# Tuning an antibody against TonB, side chain by side chain

The target is TonB from Hymenobacter, possibly just one domain of it. TonB proteins relay energy from the bacterial inner membrane to transporters in the outer membrane.

Target sequence: MRPHFTGGDAALISYMTKNMHYPDGARQLKVTGKVYIRFILSAAGRITDASVVRGPGGGLNEEALRLVWLMPPWQPGYQRGQAVRVVCTMPIEFQL

Starting antibody Fv: VH: EVQLVESGGGLVQPGGSLRLSCAASGFTFSDKEMSWVRQAPGKGLEWVSVIYLDGNTKYADSVKGRFTISRHNSKNTLYLQMNSLRAEDTAVYYCARGLIFFDVWGQGTTVTVSS VL: DIVMTQSPSFLSASVGDRVTITCRASQGSYNIAAWYQQKPGKAPKLLIYANDRLQSGVPSRFSGSGSGTEFTLTISSLQPEDFATYYCQQWDTDYGTTFGQGTKLEIK

Predicted complex (target, then binder):
Amino acid sequence: MRPHFTGGDAALISYMTKNMHYPDGARQLKVTGKVYIRFILSAAGRITDASVVRGPGGGLNEEALRLVWLMPPWQPGYQRGQAVRVVCTMPIEFQL
Amino acid sequence: EVQLVESGGGLVQPGGSLRLSCAASGFTFSDKEMSWVRQAPGKGLEWVSVIYLDGNTKYADSVKGRFTISRHNSKNTLYLQMNSLRAEDTAVYYCARGLIFFDVWGQGTTVTVSS
Amino acid sequence: DIVMTQSPSFLSASVGDRVTITCRASQGSYNIAAWYQQKPGKAPKLLIYANDRLQSGVPSRFSGSGSGTEFTLTISSLQPEDFATYYCQQWDTDYGTTFGQGTKLEIK
């Protein structure tokens, strides 16, 4: 069973809406696009690692990383009835 | 057994240059952002520079234009080229894994800039 | 620039005491914090990340709290091995990383 954000996609959208900050430098220079974050969820569903795979820069990569690190615990992934560590990649989109 | 081992520190005159190396082991080096953090004698910690997975870099204002961070992923090695050294660059230089949080540190290499 | 100011800079305490170290950022709305322990002659060690999350292998007597511009490290019952210097660290999307000046925790 794959891990998912607690409360599902609607809760994830709400989290992003509440917590996302468009960095001032990126807004001024009109930098937009998707940041791809690779992160690790522990068997407890906690973010234990996160890195920027790619993104448009200008401060957006850093903001996406902040958002991922601040996430509440996810519902963990399961294999054979046991919670497992999972590597995930997620796009975070920034639009003006 | 994740390890970071710095080398290349030493005594150098003001205006001189020095290149630090950090050998990484026990993890996939190319998957991690890497940083340098320094500590002047008897002082606190100061972030110096970071290199991203895509090769982009950022520097503290105190070292911009003088220091260059780089990495060689196939050799599992992080570098810091230090040019135009000043007395205030005297510190222990730590290699640290991470961009936001530094979860693995080396033991440091000492750079002394003195006449 | 964001300046991180720790309080207190020095703390004298006994084994078994509860201690609290506070760190304030001079500005920034989106600071995210960490706490490090450093013993003499050793590299720093990560204790708390993302404001309040305990790093793997760190004893549960360590806890973190705070958001915005104020962050706190608490040690619930000091042990002999906890006498060290403690650094807070913030990261901000626009201003990058800064460390506090440190808090030296000494035996009373």

The site spans a target helix carrying E62, L65, R66 and W69, a strand around D49, and a loop around H21. Antibody residues are marked heavy or light, and numbering runs sequentially along each chain. All structures and binding outcomes here are computed, not measured.

## 1. Heavy 52 and 101

Heavy Y52 packs against and hydrogen bonds to target E62, while heavy F101 rests on target W69. Does changing Y to F at position 52 and F to D at position 101 sacrifice predicted binding strength?

Yes, severely. No reliable pose emerges. Either losing the hydroxyl or placing a charge beside tryptophan could be responsible.

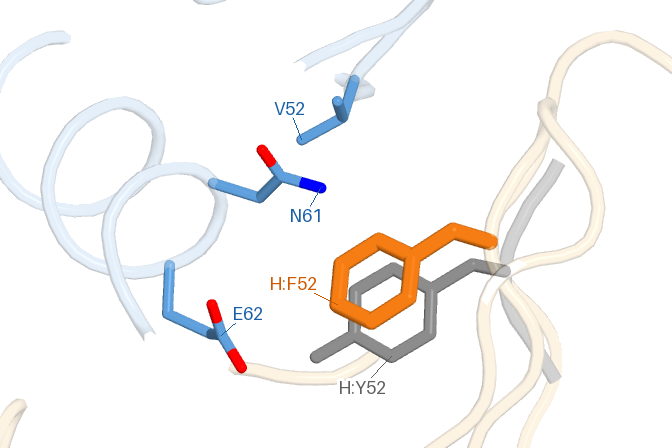
Heavy Y to F at position 52 near target V52, N61 and E62, with the old side chain gray, the new one orange and the target blue. Dashes in these pictures mark polar contacts in a single prediction; the text follows the consensus of the predictions, so the two can differ.

## 2. Light 93

Light T93 touches target P23, G59, E62 and E63, hydrogen bonding to the last. Is T to Y at position 93 better, worse or the same for predicted binding?

About the same, so the starting design stays. The tyrosine packs against G59 and E62 and bonds to G59's backbone, perhaps offsetting heavy E33's lost contacts with the target strand.

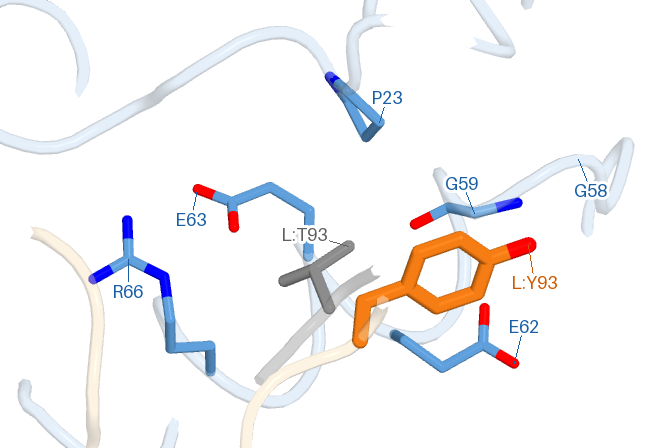
Light T to Y at position 93 near target P23, G59, E62 and E63.

## 3. Heavy 100 and light 30

Heavy I100 sits against target L65, and light Y30 against target H21 and R66. Briefly: I to W at position 100, Y to L at position 30, and binding?

The prediction worsens. The tryptophan reaches L65, R66 and W69, but the leucine leaves H21 and only grazes R66. That loss may outweigh the added packing, or tryptophan may be too bulky.

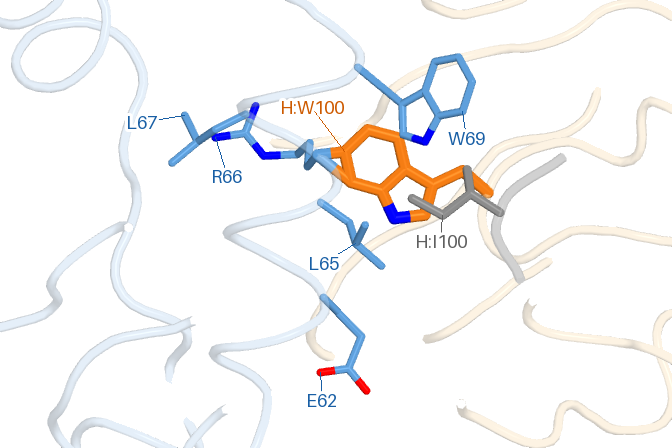
Heavy I to W at position 100 near target L65, R66 and W69.

## 4. Light 30 and 93

Light Y30 lies against target H21 and R66, and light T93 spans target P23, G59, E62 and E63. Do Y to K at position 30 and T to V at position 93 cost binding strength?

No, predicted strength improves, and this candidate becomes the current lead. The lysine keeps the H21 contact, while the valine packs against E62, E63 and R66. Threonine's hydrogen bond seems dispensable, though neither change can claim the gain alone.

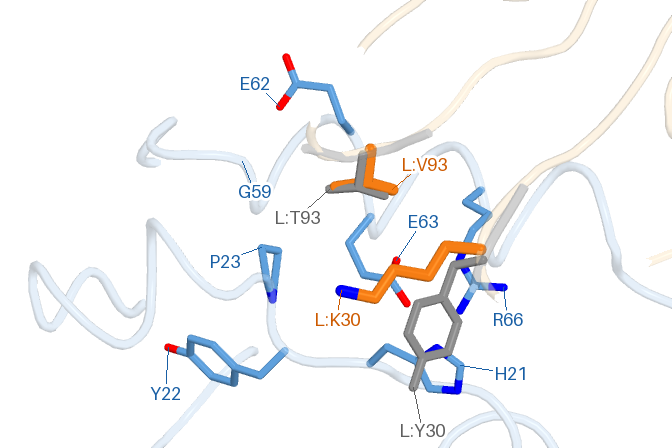
Light Y to K at position 30 and T to V at position 93 near target H21, P23, E62 and R66.

## 5. Heavy 99 and light 94

Heavy L99 packs against target L65, and light D94 brushes target P23. Is the candidate with L to T at position 99 and D to K at position 94 better, worse or the same as the current lead?

Worse, by prediction. The threonine hardly reaches L65 and the lysine finds no lasting partner. Thinner hydrophobic cover over L65 is a plausible cause.

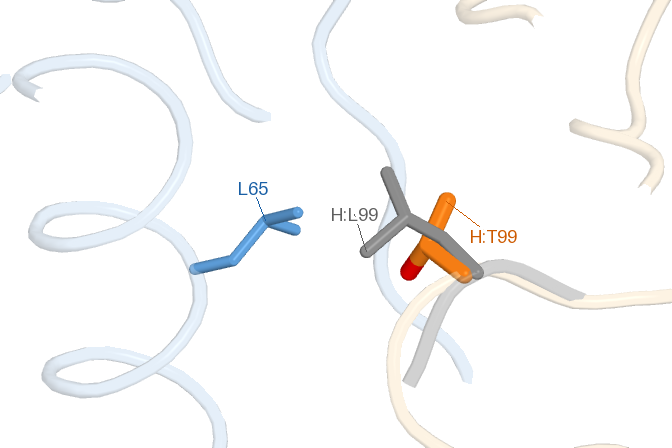
Heavy L to T at position 99 beside target L65.

## 6. Heavy 99 and light 50

Heavy L99 meets target L65, while light A50 just skims target W69. In short, what do L to I at position 99 and A to Q at position 50 do to binding?

They sharply impair the prediction. Yet the isoleucine keeps L65, and the glutamine packs against W69 and bonds to its backbone. Knock-on shifts may matter: light V93 loses target E62 and R66, and light K30 ends up near the similarly positive R66.

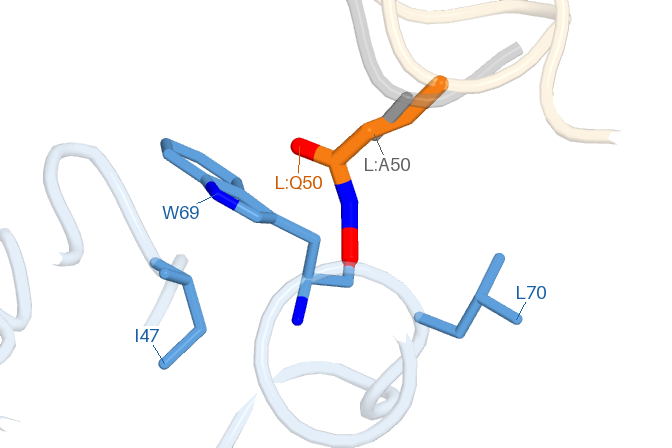
Light A to Q at position 50 near target I47, W69 and L70.

## 7. Light 49 and 50

Light Y49, a framework residue, bonds to the backbone of target I47 and leans on target W69, which light A50 grazes. Do Y to F at position 49 and A to D at position 50 give up binding strength?

Yes, the predicted loss is large, with no trustworthy pose. As in candidate 1, a hydroxyl disappears and an aspartate arrives near W69, so the two explanations remain entangled.

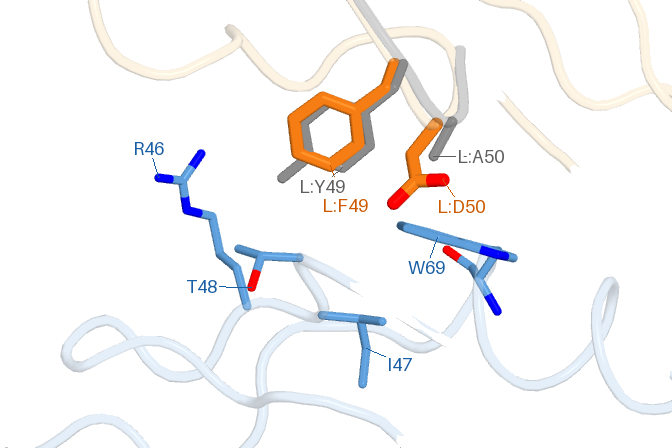
Light Y to F at position 49 and A to D at position 50, overlaid on the earlier pose near target I47 and W69.

## 8. Heavy 53 and 99

Heavy L53 touches target S51, and heavy L99 touches target L65. Do L to S at position 53 and L to F at position 99 leave binding better, worse or the same?

Better, as modelled, and both changes join the current lead. The serine has no stable contact and heavy E33 lets go of the strand, but the phenylalanine covers target E62 as well as L65. Heavy I100 and light I32 also gain target R66, suggesting that helix packing matters more than these strand contacts.

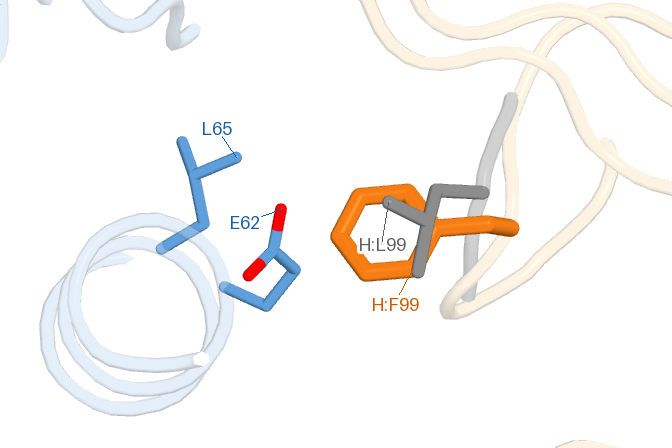
Heavy L to F at position 99 near target E62 and L65, with the earlier binder overlaid on the new pose.

## 9. Heavy 52

Heavy Y52 now simply packs against target E62. Briefly: Y to R at position 52 and binding?

Predicted binding falls steeply, even though the arginine keeps the packing and adds a salt bridge to E62. The contacts don't explain this, though the aromatic ring may provide a shape that a flexible chain cannot.

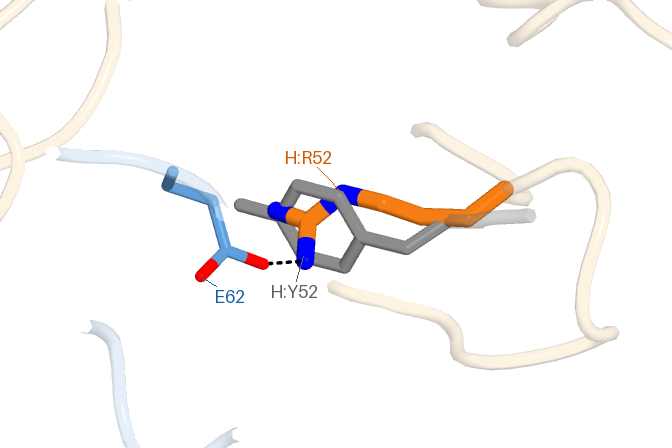
Heavy Y to R at position 52 beside target E62.

## 10. Heavy 101 and light 32

Heavy F101 rests on target W69, and light I32 on target R66 and L70. Do F to P at position 101 and I to R at position 32 sacrifice binding strength?

Yes, a great deal in the prediction. Both new residues touch W69, but light 32 leaves its old partners, and heavy F99 and I100 lose target L65. Proline may distort the heavy loop, or arginine may sit poorly near positive R66.

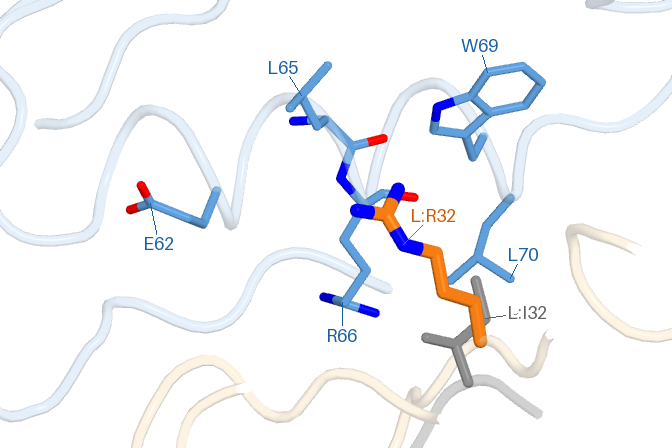
Light I to R at position 32 near target R66, W69 and L70.

## 11. Heavy 31 and light 93

Heavy D31 forms a salt bridge with target R38, and light V93 now packs against target P23 and G59. How do D to S at position 31 and V to S at position 93 compare with the current lead?

They are predicted to be worse. Heavy S31 holds nothing consistently, while light S93 trades P23 and G59 for packing on target E62 and a hydrogen bond to target E63. Either lost contact could matter.

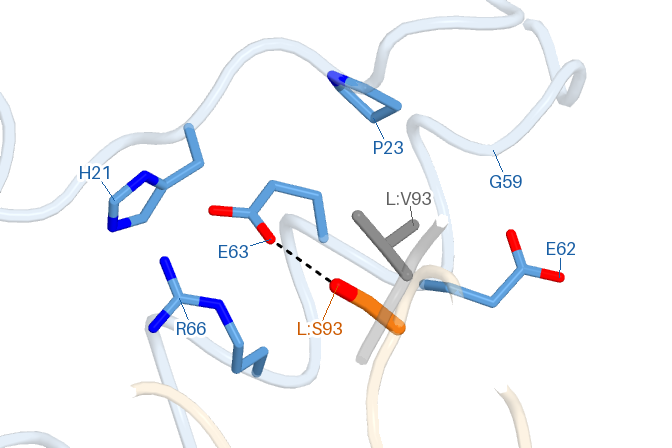
Light V to S at position 93 near target P23, G59, E62 and E63.

## 12. Heavy 31

Heavy D31 pairs with target R38 in the current lead. What about D to S at position 31 alone?

There is little predicted effect, so the aspartate stays. The serine merely brushes target S51, making the salt bridge look expendable. This points to light S93 as the likely problem in candidate 11.

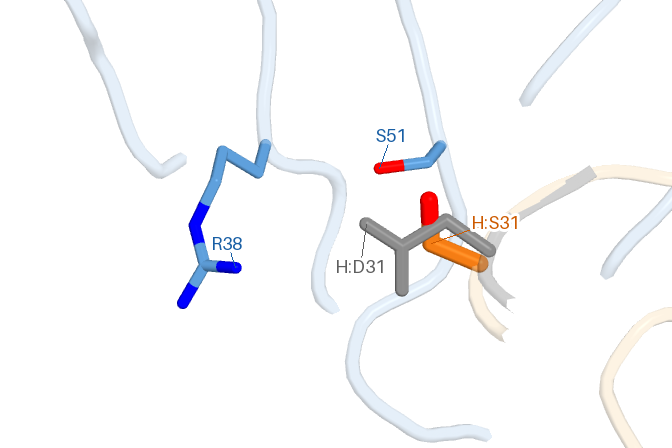
Heavy D to S at position 31 near target R38 and S51.

## 13. Heavy 100

Heavy I100 packs against target L65 and R66. Does I to L at position 100 cost binding strength?

No, predicted strength rises, making this the current lead. The leucine keeps both contacts and adds target W69, while light K30 gains target N19 and light N31 a backbone hydrogen bond to R66. Branching farther from the backbone probably lets leucine fit this patch better.

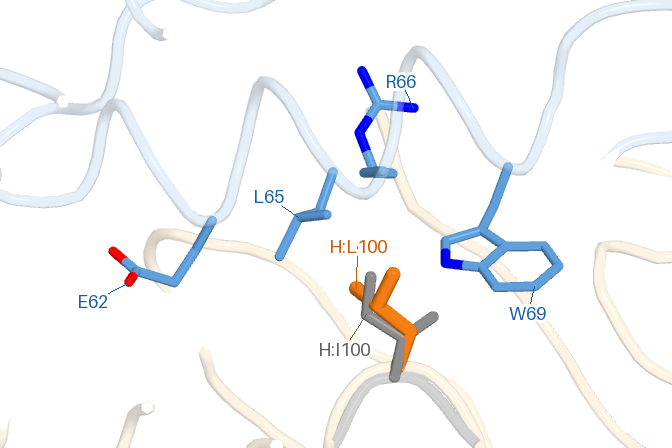
Heavy I to L at position 100 near target L65, R66 and W69.

## 14. Heavy 100 and 101

Heavy L100 spans target L65, R66 and W69, and heavy F101 also touches W69. Are L to P at position 100 and F to L at position 101 better, worse or the same for binding?

Far worse, as computed. Heavy L101 retains W69, but the proline scarcely meets L65, and heavy F99 loses it too. The loop's hydrophobic grip appears to loosen.

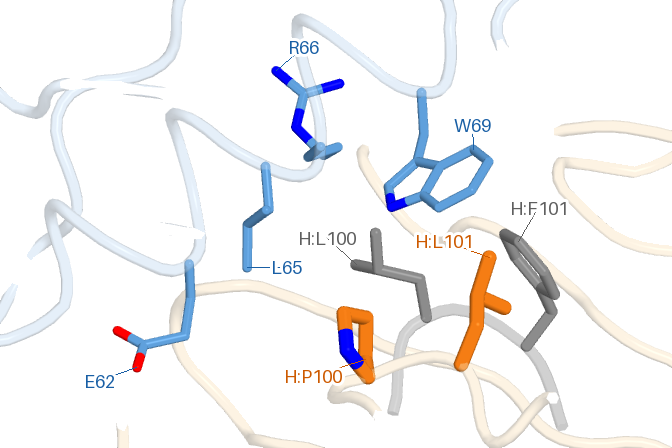
Heavy L to P at position 100 and F to L at position 101 near target L65, R66 and W69.

## 15. Heavy 100 and light 30

Heavy L100 covers target L65, R66 and W69, while light K30 touches target N19 and H21 and bonds to the backbone of target K18. Briefly: L to F at position 100, K to N at position 30, and binding?

The prediction declines. The phenylalanine loses R66, and the asparagine gives up K18 and N19, despite keeping H21 and gaining a backbone bond to R66. Either a poorly fitting ring or a shorter reach could explain it.

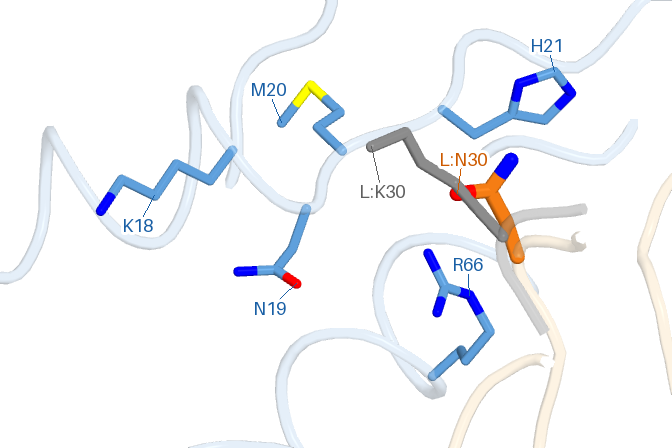
Light K to N at position 30 near target K18, N19, H21 and R66.

## What this target wants

Candidate 13 is the best overall, with a confidently modelled interface and far better predicted binding than the start. It carries heavy S53, F99 and L100, plus light K30 and V93.

Final antibody: VH: EVQLVESGGGLVQPGGSLRLSCAASGFTFSDKEMSWVRQAPGKGLEWVSVIYSDGNTKYADSVKGRFTISRHNSKNTLYLQMNSLRAEDTAVYYCARGFLFFDVWGQGTTVTVSS VL: DIVMTQSPSFLSASVGDRVTITCRASQGSKNIAAWYQQKPGKAPKLLIYANDRLQSGVPSRFSGSGSGTEFTLTISSLQPEDFATYYCQQWDVDYGTTFGQGTKLEIK

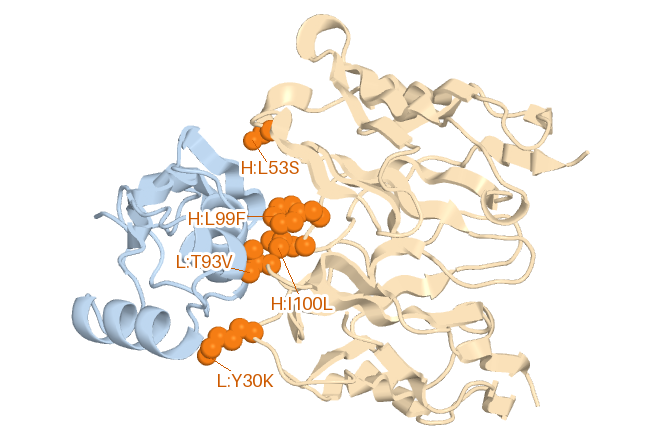
The final complex, with the target pale blue, the antibody pale orange and changed side chains as orange spheres.

The predictions favor close hydrophobic packing along the target helix. Heavy F99, L100 and F101 cover target E62, L65, R66 and W69, with medium-sized leucine the best tested choice in the middle. Aromatic heavy Y52, light Y49 and light W91 flank them, along with aliphatic light I32.

At the edges, they favor a small nonpolar valine at light 93 and a long lysine at light 30. Light R53 bonds to the target backbone from W69 to M71, and heavy K32 pairs with target D49, though neither is changed here.

They disfavor arginine at heavy 52 and, probably, serine at light 93. Prolines at heavy 100 or 101, aspartates near target W69 and larger residues at light 50 also look risky, although each appears only alongside another change. An extra salt bridge or hydrogen bond is no guarantee of a better prediction.